Mutating a nanobody against the lectin domain of the phospholipase A2 receptor

A tryptophan at the very end of the target sequence lends its broad aromatic ring to the site explored here. The target is the ricin B-type lectin domain of the bovine secretory phospholipase A2 receptor, and the binder is a nanobody (VHH). Every structure and binding effect described below is predicted by computation, not measured.

Target sequence: KGIFIIQSENLEKCIQASKSTLTLENCKPPNKYMLWKWVSNHRLFNIGGSGCLGLNVSSPEQPLSIYECDSTHVSLKW

Starting nanobody: QVQLVESGGGLVQAGGSLRLSCAASGRTFSIPMMGWYRQAPGKQRELVAAITSGGVTNYGDFVKGRFTISRGNAKNTVYLQMNSLSVEDTAVYYCAAIVTDADVPPGTPGPLRLYWGQGTQVTVSS

Predicted starting complex, target first:
């Protein structure tokens, strides 16, 4: 199936995509915005947000966020 | 600040095995993902293996079942068991981690940041 959640160390909080930002939310109940899948070229895709985890190459000190999976100004390989 | 410290690199003959270790320390409360990347001279850094805190793994295509990533019970340590090594595996191996402050309340944007270790040299001789 290949779809999974990404949990915090205590396993009660999960990474959720909220628009173009990421939040930590209670894993229960799960929702599609905290569901992830590895897709081609080692990209990590968020089901609910319909985008890929990335880092803005122009501002690498900024936090990770969700970007279109074919973006050219973002590092998308994980 | 988060610090990642690799160990276990060294010189090994082709066909041999090595086990790399990486420990995260500092003011960290959540490490949802850890992994290993490598960079050989003249090449770009490439994914070797990644693992989530829940045990979901991803491997670079070149691994072909030879390496296994695993995570320690405390979740702040990651290991890479490397078997059937060849000269083409010679590279500096870097630990990587995606980290966030576990004190971030629900609904608040959490700054997930990528951290890198200083790297450990793996050299495979024929």
């Amino acid at each position: 199936k290949g779809i999974f959640i990404i949990q915090s160390e205590n396993l009660e909080k999960c990474i959720q995509a909220s628009k173009s930002t990421l939040t930590l939310e209670n894993c229960k109940p799960p929702n599609k915005y905290m569901l992830w899948k590895w897709v081609s070229n080692h990209r990590l895709f968020n089901i609910g947000g319909s985008g890929c985890l990335g880092l803005n190459v122009s501002s690498p000190e900024q936090p990770l966020s969700i970007y279109e999976c074919d973006s050219t100004h973002v590092s998308l390989k994980w | 600040q988060v610090q990642l410290v690799e160990s276990g690199g060294g010189l090994v003959q082709a066909g041999g095995s090595l086990r790399l270790s990486c420990a995260a320390s500092g003011r960290t409360f959540s490490i949802p993902m850890m992994g290993w990347y490598r960079q050989a001279p003249g090449k770009q850094r490439e994914l070797v293996a990644a693992i989530t805190s829940g045990g979901v793994t991803n491997y670079g295509d070149f691994v072909k079942g030879r390496f296994t990533i695993s995570r320690g019970n405390a979740k702040n340590t990651v290991y890479l068991q490397m078997n059937s090594l060849s000269v083409e595996d010679t590279a500096v191996y870097y630990c990587a981690a995606i980290v966030t402050d576990a004190d971030v309340p629900p609904g608040t944007p959490g700054p997930l940041r990528l951290y890198w270790g200083q790297g450990t040299q793996v050299t495979v001789s024929s």

Residues are numbered sequentially along each chain, not by an antibody convention. In the starting model, the nanobody's CDR1 loop rests on target S8, I15, W38 and L44, while CDR2 meets F4, Q7 and W38. CDR3 spreads over target L22, L24, P63 and L64, and joins the framework in covering W78. Each trial mutates the best nanobody so far, called the reference, and is compared with it.

1. What happens when N58->S in CDR2 is paired with G110->Y in CDR3? The pair is predicted to be neutral, and the starting design remains the reference. There, binder N58 lies against target W38, and binder G110 shares a backbone hydrogen bond with target L22. The mutant cannot be placed reliably, so the fate of these contacts is unknown.

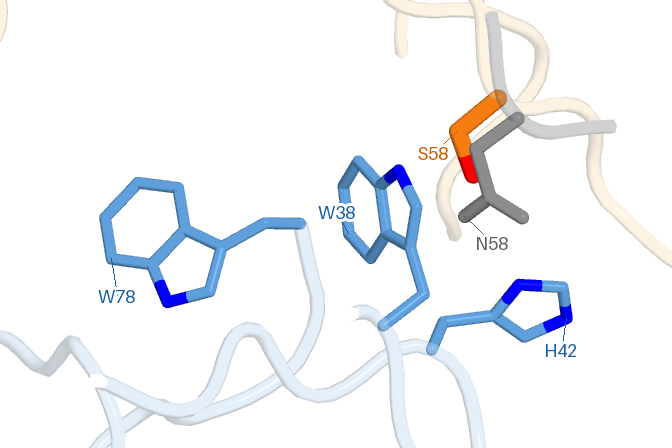
N58->S is shown with the old side chain in gray, the new one in orange, and target W38, H42 and W78 in blue. In every panel, a dashed line is a polar contact in that particular model; the text counts only contacts that most of the models share.

2. How does T57->I in CDR2 fare? It is predicted to be probably deleterious and is not kept. Threonine only grazes target W38. Isoleucine keeps the branched shape and gives up the hydroxyl, but the mutant's placement is too uncertain to offer an explanation.

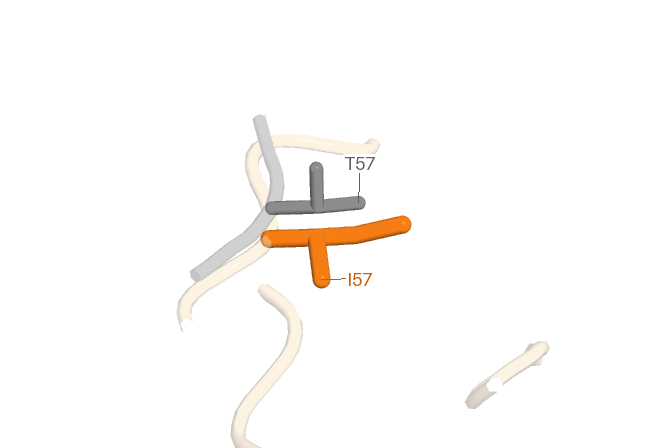
T57->I is shown with no target residue near enough to draw.

3. What comes of making V56->R and T57->I together in CDR2? The combination is computed to be strongly favorable and becomes the reference. Arginine rests on target F4, as valine did, and isoleucine just brushes target W38. Elsewhere, binder Y37 trades its contact with target W78 for a hydrogen bond to the K77 backbone, binder D61 bonds to target H42, and binder L114 reaches target L55. Since T57->I alone does not seem to help, arginine is the likely source of the gain, at least with isoleucine beside it.

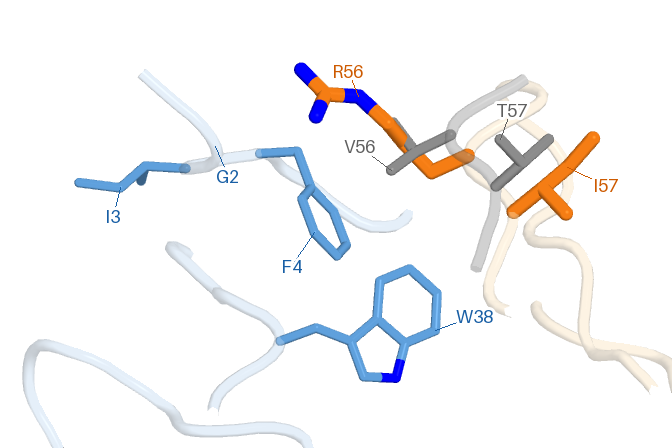
V56->R and T57->I appear with target G2, I3, F4 and W38.

4. What does an aromatic ring do at the same CDR2 site, through R56->F? The mutation is predicted to be strongly deleterious, so arginine stays. Phenylalanine retains the contact with target F4 and adds W38, but binder N58 loses the hydrogen bonds it now makes to target H42 and the W78 backbone. The bond from binder Y37 to target K77 also goes. Extra local packing may come at the expense of the surrounding polar fit.

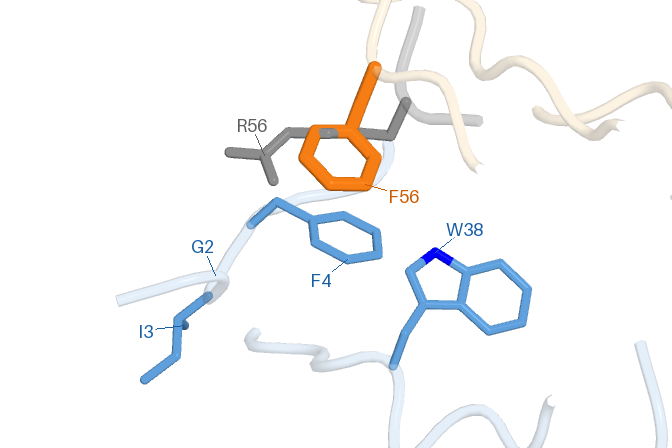
R56->F is drawn beside target G2, I3, F4 and W38.

5. How does CDR2 respond to N58->Y? This is computed to be highly unfavorable, and the reference stands. Asparagine lies against target W38 while hydrogen bonding to H42 and the W78 backbone. The mutant has no dependable docked position, so a poor fit of the bulky ring among those partners is only a guess.

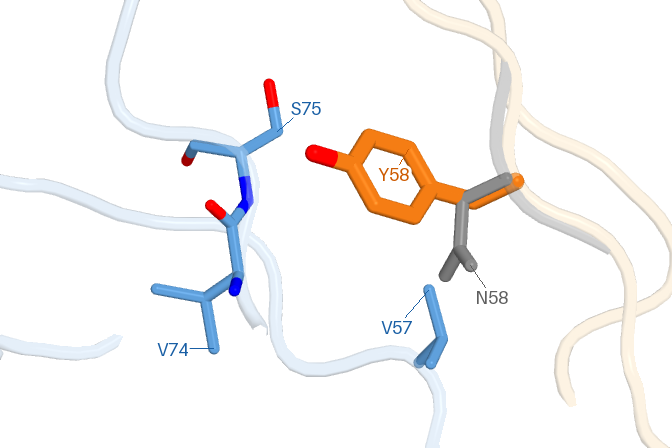
N58->Y is shown with target V57, V74 and S75, with the old binder overlaid on the new pose.

6. What follows from P111->W and L114->Y in CDR3? Together they are predicted to be very deleterious, and neither is retained. In the reference, proline sits on target P63, and leucine touches target L55 and W78. Both replacements are larger and could crowd the interface, but the modelled complex is unreliable and their effects cannot be separated.

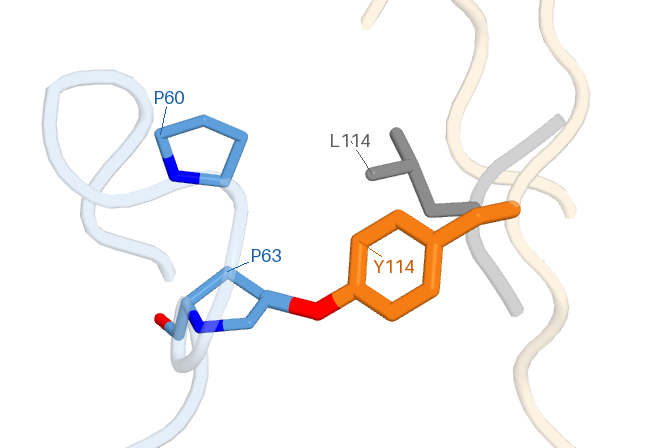
L114->Y appears near target P60 and P63, with the old binder superimposed on the new pose.

7. What is the effect of P109->S in CDR3? It is predicted to be beneficial and joins the reference. Proline has no lasting contact with the target, whereas serine nestles against target L24 and hydrogen bonds to its backbone. Unlike proline, serine offers a hydroxyl and a backbone NH, which plausibly helps the loop attach to this strand.

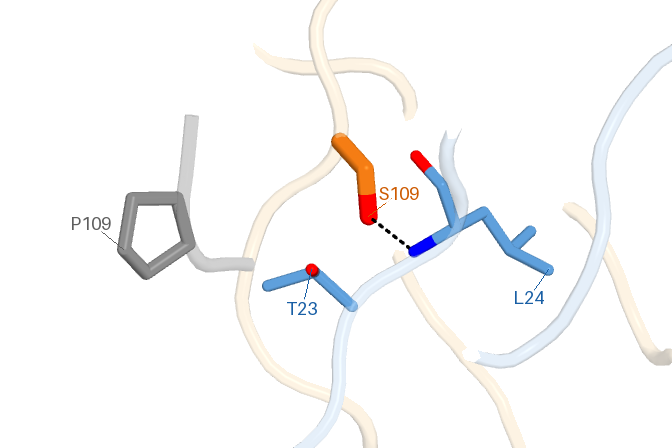
P109->S is drawn with target T23 and L24, with the old binder overlaid on the new pose.

8. And what about a nearby CDR3 proline, with P111->Q? The mutation is predicted to be neutral, leaving the reference as it is. Proline touches target T21 and P63, while glutamine keeps only P63. Binder S109 lets go of target L24, but new contacts, including binder A102 with that same leucine, may compensate.

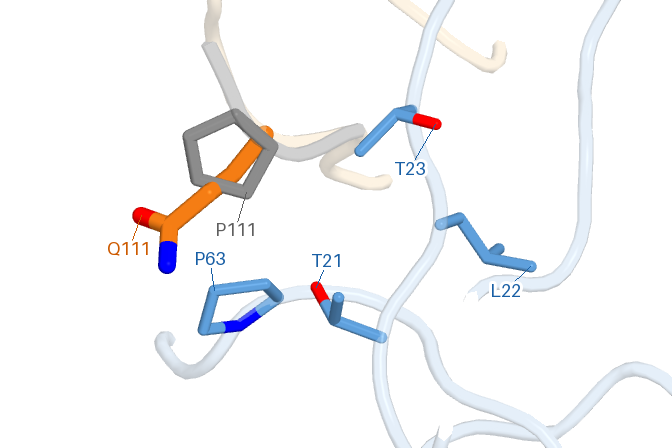
P111->Q is shown among target T21, L22, T23 and P63.

9. How does L114->F play out in CDR3? It is computed to be unfavorable, so leucine remains. Phenylalanine preserves leucine's contacts with target L64 and W78 and adds L55. Over in CDR2, however, binder S53 loses its hydrogen bond to the backbone of target Q7, suggesting that the larger ring shifts how the nanobody sits.

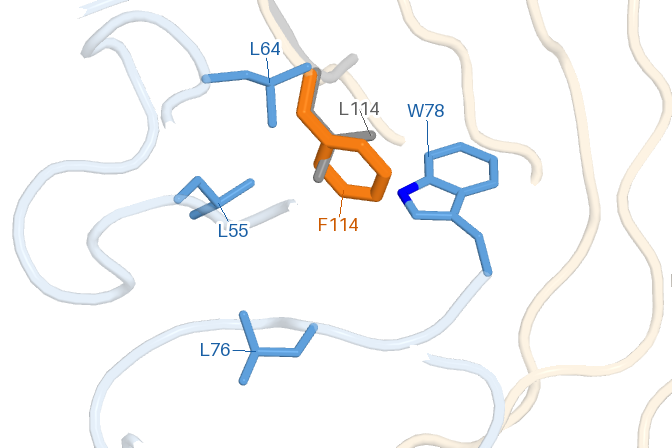
L114->F appears with target L55, L64, L76 and W78.

10. What does S53->N do in CDR2? This mutation is computed to be favorable and is carried forward. Asparagine keeps serine's hydrogen bond to the backbone of target Q7 and also leans on target E9. The longer polar side chain seems to repay the loss of a salt bridge from binder R71 to that glutamate, and of a contact between binder M33 and target W78.

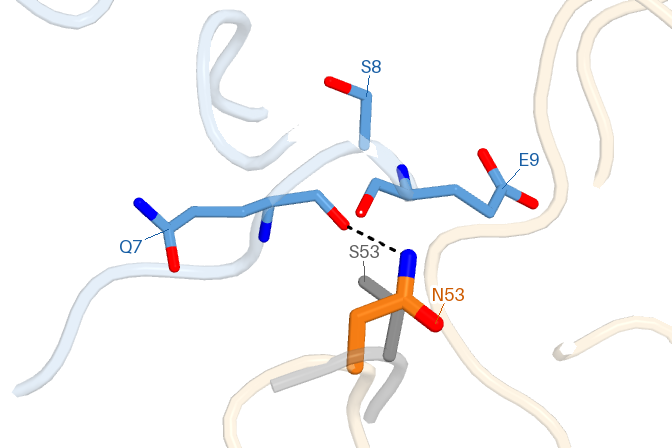
S53->N is drawn next to target Q7, S8 and E9.

11. What if P32->F in CDR1 accompanies L112->H in CDR3? The pair is predicted to be strongly deleterious and is dropped. Proline touches only target I15, while phenylalanine also spreads over I6, Q7, S8 and L24, and binder S30 and I31 lose their hydrogen bonds to target E9. Histidine keeps leucine's contacts with target I15 and L22 and its backbone bond to L64, but loses T23 and the backbone bond to L22. Either the added bulk in CDR1 or a polar ring on a hydrophobic patch could be responsible.

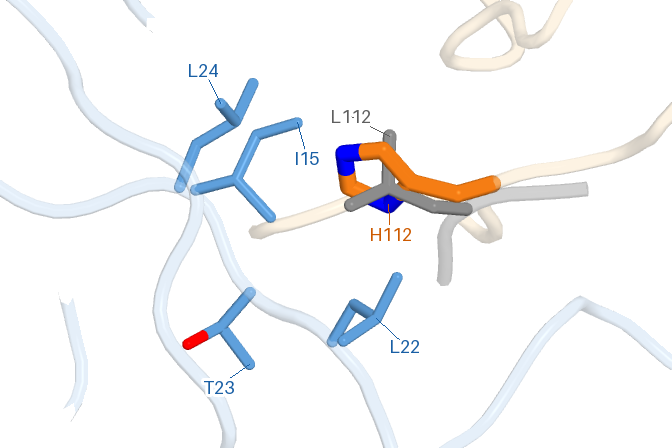
L112->H is shown against target I15, L22, T23 and L24.

12. How does CDR1 take P32->Q on its own? It is computed to be very unfavorable, and the reference keeps proline, which rests on target I15. No trustworthy arrangement emerges for the glutamine mutant. Read alongside the phenylalanine trial, this suggests that a compact, rigid residue suits the position.

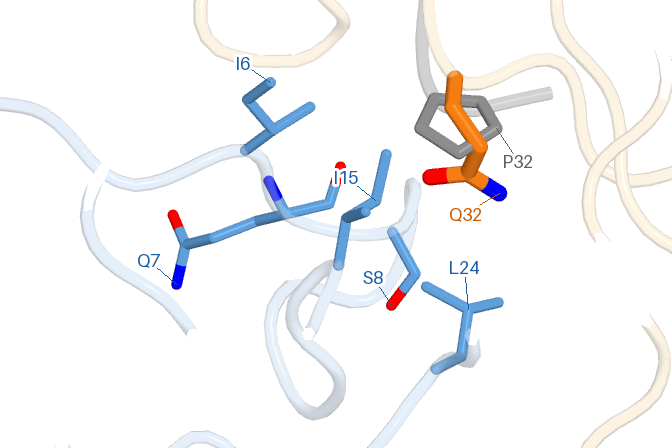
P32->Q appears with target I6, Q7, S8, I15 and L24.

13. Where do I31->K in CDR1 and N58->I in CDR2 lead? They are predicted to be highly deleterious together and are set aside. Lysine preserves the hydrogen bond from the binder's backbone to target E9. The new isoleucine still touches target W38 but cannot reproduce asparagine's bonds to H42 and W78. That loss is the more evident suspect, although this trial does not isolate it.

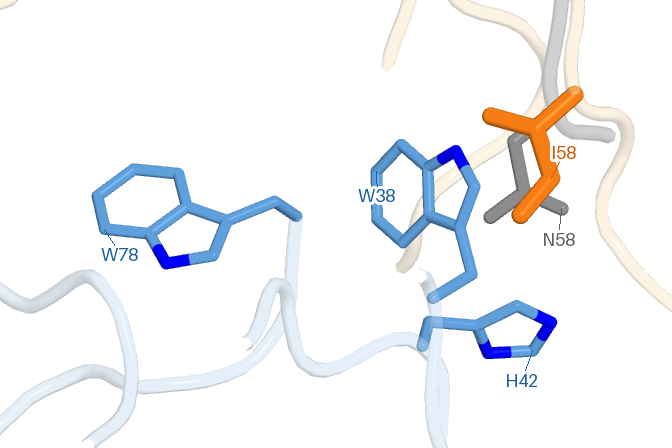
N58->I is drawn with target W38, H42 and W78.

14. What results from P111->Y in CDR3? Tyrosine is predicted to be neutral here, and the reference is unchanged. Its ring lies on target P63, as proline does. Binder L112 loses its backbone bond to target L22 while binder V104 gains one to target K13, changes that may roughly cancel.

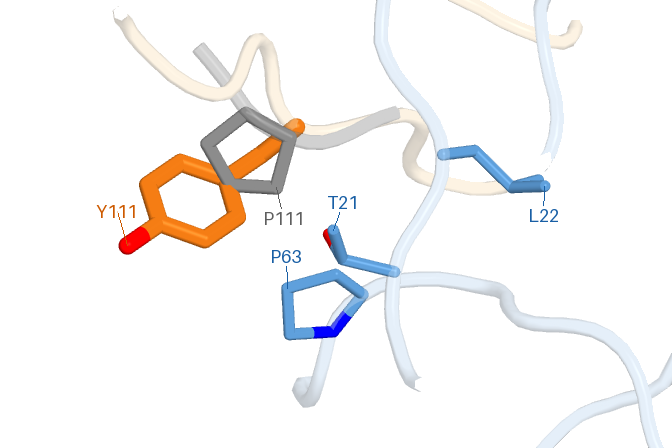
P111->Y is shown beside target T21, L22 and P63.

15. How do S30->Y in CDR1 and P111->S in CDR3 work out? The combination is computed to be unfavorable and is not adopted. Tyrosine exchanges the old serine's hydrogen bond to target E9 for one to N10, and it touches S8 and L24. The new CDR3 serine keeps proline's contact with target P63 and bonds to T21. Meanwhile, binder Y37 and W116 both leave target L76, so local gains may be outweighed by losses in the framework.

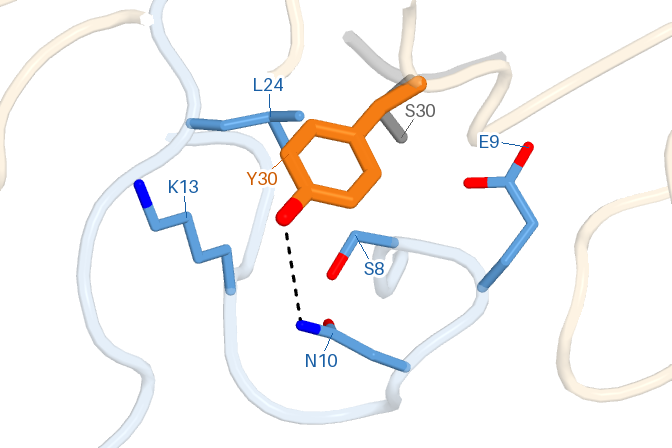
S30->Y appears among target S8, E9, N10, K13 and L24.

16. What does one small polar residue do in place of another, with N58->T in CDR2? The swap is predicted to be strongly deleterious, so asparagine stays. Threonine maintains contact with target W38 but lacks the hydrogen bonds to H42 and the W78 backbone, and binder M33 slips off target W38 and L44. This single mutation suggests that the reach and geometry of the amide matter, beyond polarity alone.

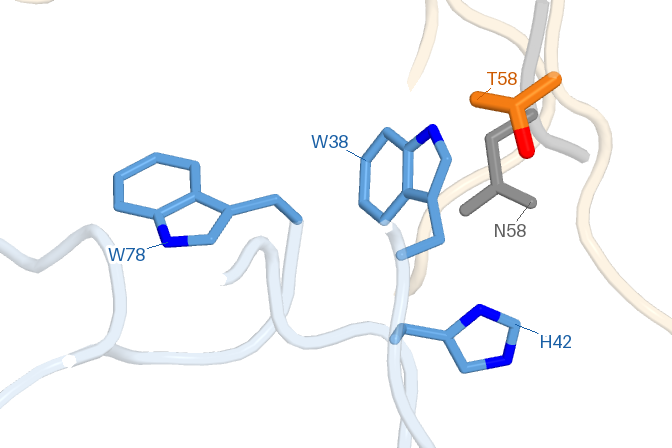
N58->T is drawn near target W38, H42 and W78.

17. What happens to CDR3 with P111->A? It is predicted to be neutral, and proline is retained. Alanine still touches target P63, a modest contact that side chains of quite different sizes can apparently supply.

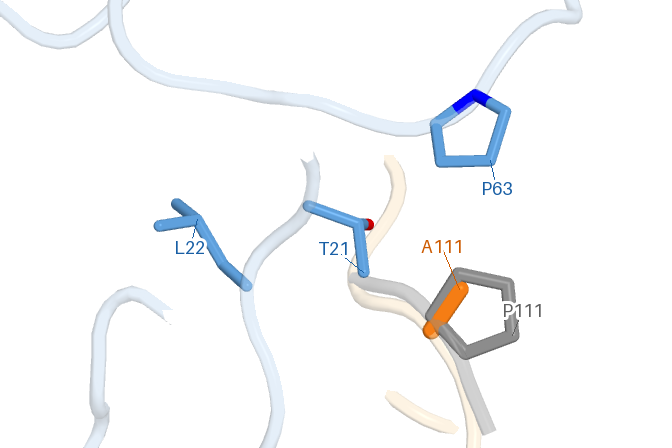
P111->A is shown with target T21, L22 and P63.

18. What do R56->W in CDR2 and R113->E in CDR3 bring? Together they are computed to be highly unfavorable, and both arginines stay. Tryptophan keeps the contact with target F4 but exchanges W38 for G2. Glutamate loses arginine's hydrogen bond to the backbone of target E61 and its contact with P63, and only skims L64. Repulsion from target E61 could contribute, but neither mutation can be blamed alone.

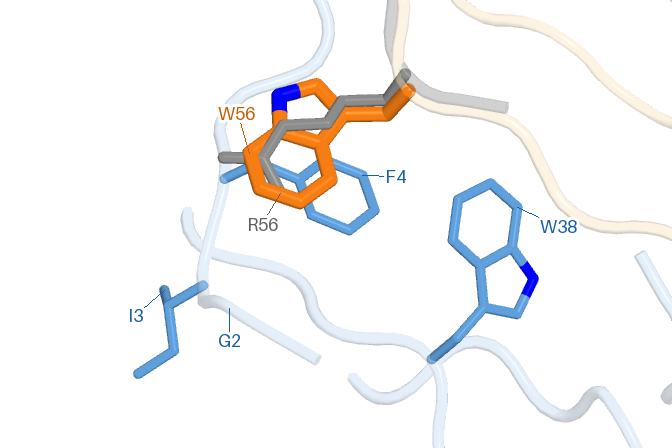
R56->W appears alongside target G2, I3, F4 and W38.

The best design overall is the reference established in trial 10, carrying S53->N, V56->R, T57->I and P109->S. Relative to the start, this set is predicted to be strongly beneficial, and its interface is modelled with confidence.

Final nanobody: QVQLVESGGGLVQAGGSLRLSCAASGRTFSIPMMGWYRQAPGKQRELVAAITNGGRINYGDFVKGRFTISRGNAKNTVYLQMNSLSVEDTAVYYCAAIVTDADVPPGTSGPLRLYWGQGTQVTVSS

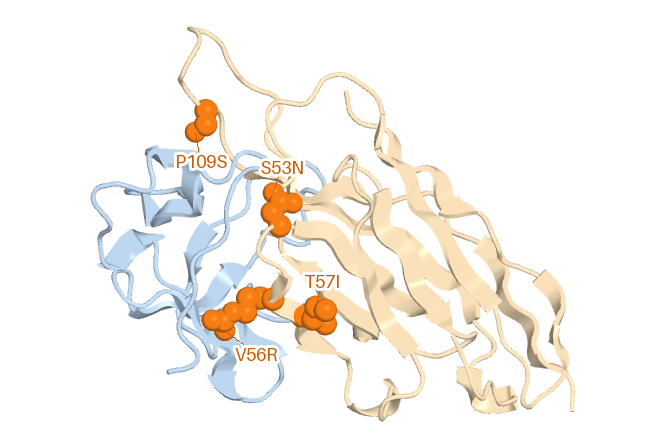
The whole final complex shows the target in pale blue, the binder in pale orange and the side chains that differ from the start as orange spheres.

In CDR2, the predictions favor well-placed polar side chains. Binder N53 reaches target Q7 and E9, binder R56 lies on target F4 and W38, and binder N58 links target W38, H42 and W78. The only neutral trial involving binder position 58 is a double mutant of uncertain structure, made before asparagine's hydrogen bonds appear. In CDR3, the predictions prefer serine to proline at 109, beside target L24.

Around these, they favor keeping the original hydrophobic contacts: binder P32 on target I15, binder L112 on target I15 and L22, and binder L114 on target W78. Binder M33, Y37, L47 and I98 also support the modelled interface, though no trial varies them. Binder position 111 is permissive, accepting alanine, glutamine or tyrosine with no clear predicted change.

The predictions argue against aromatic residues at binder positions 56 and 114, replacing P32, and removing the amide at 58. On the weaker evidence of paired mutations, they also discourage tyrosine at 30, histidine at 112 and a negative charge at 113. A larger side chain often touches more of this target while costing hydrogen bonds elsewhere, and the predictions generally favor keeping those bonds.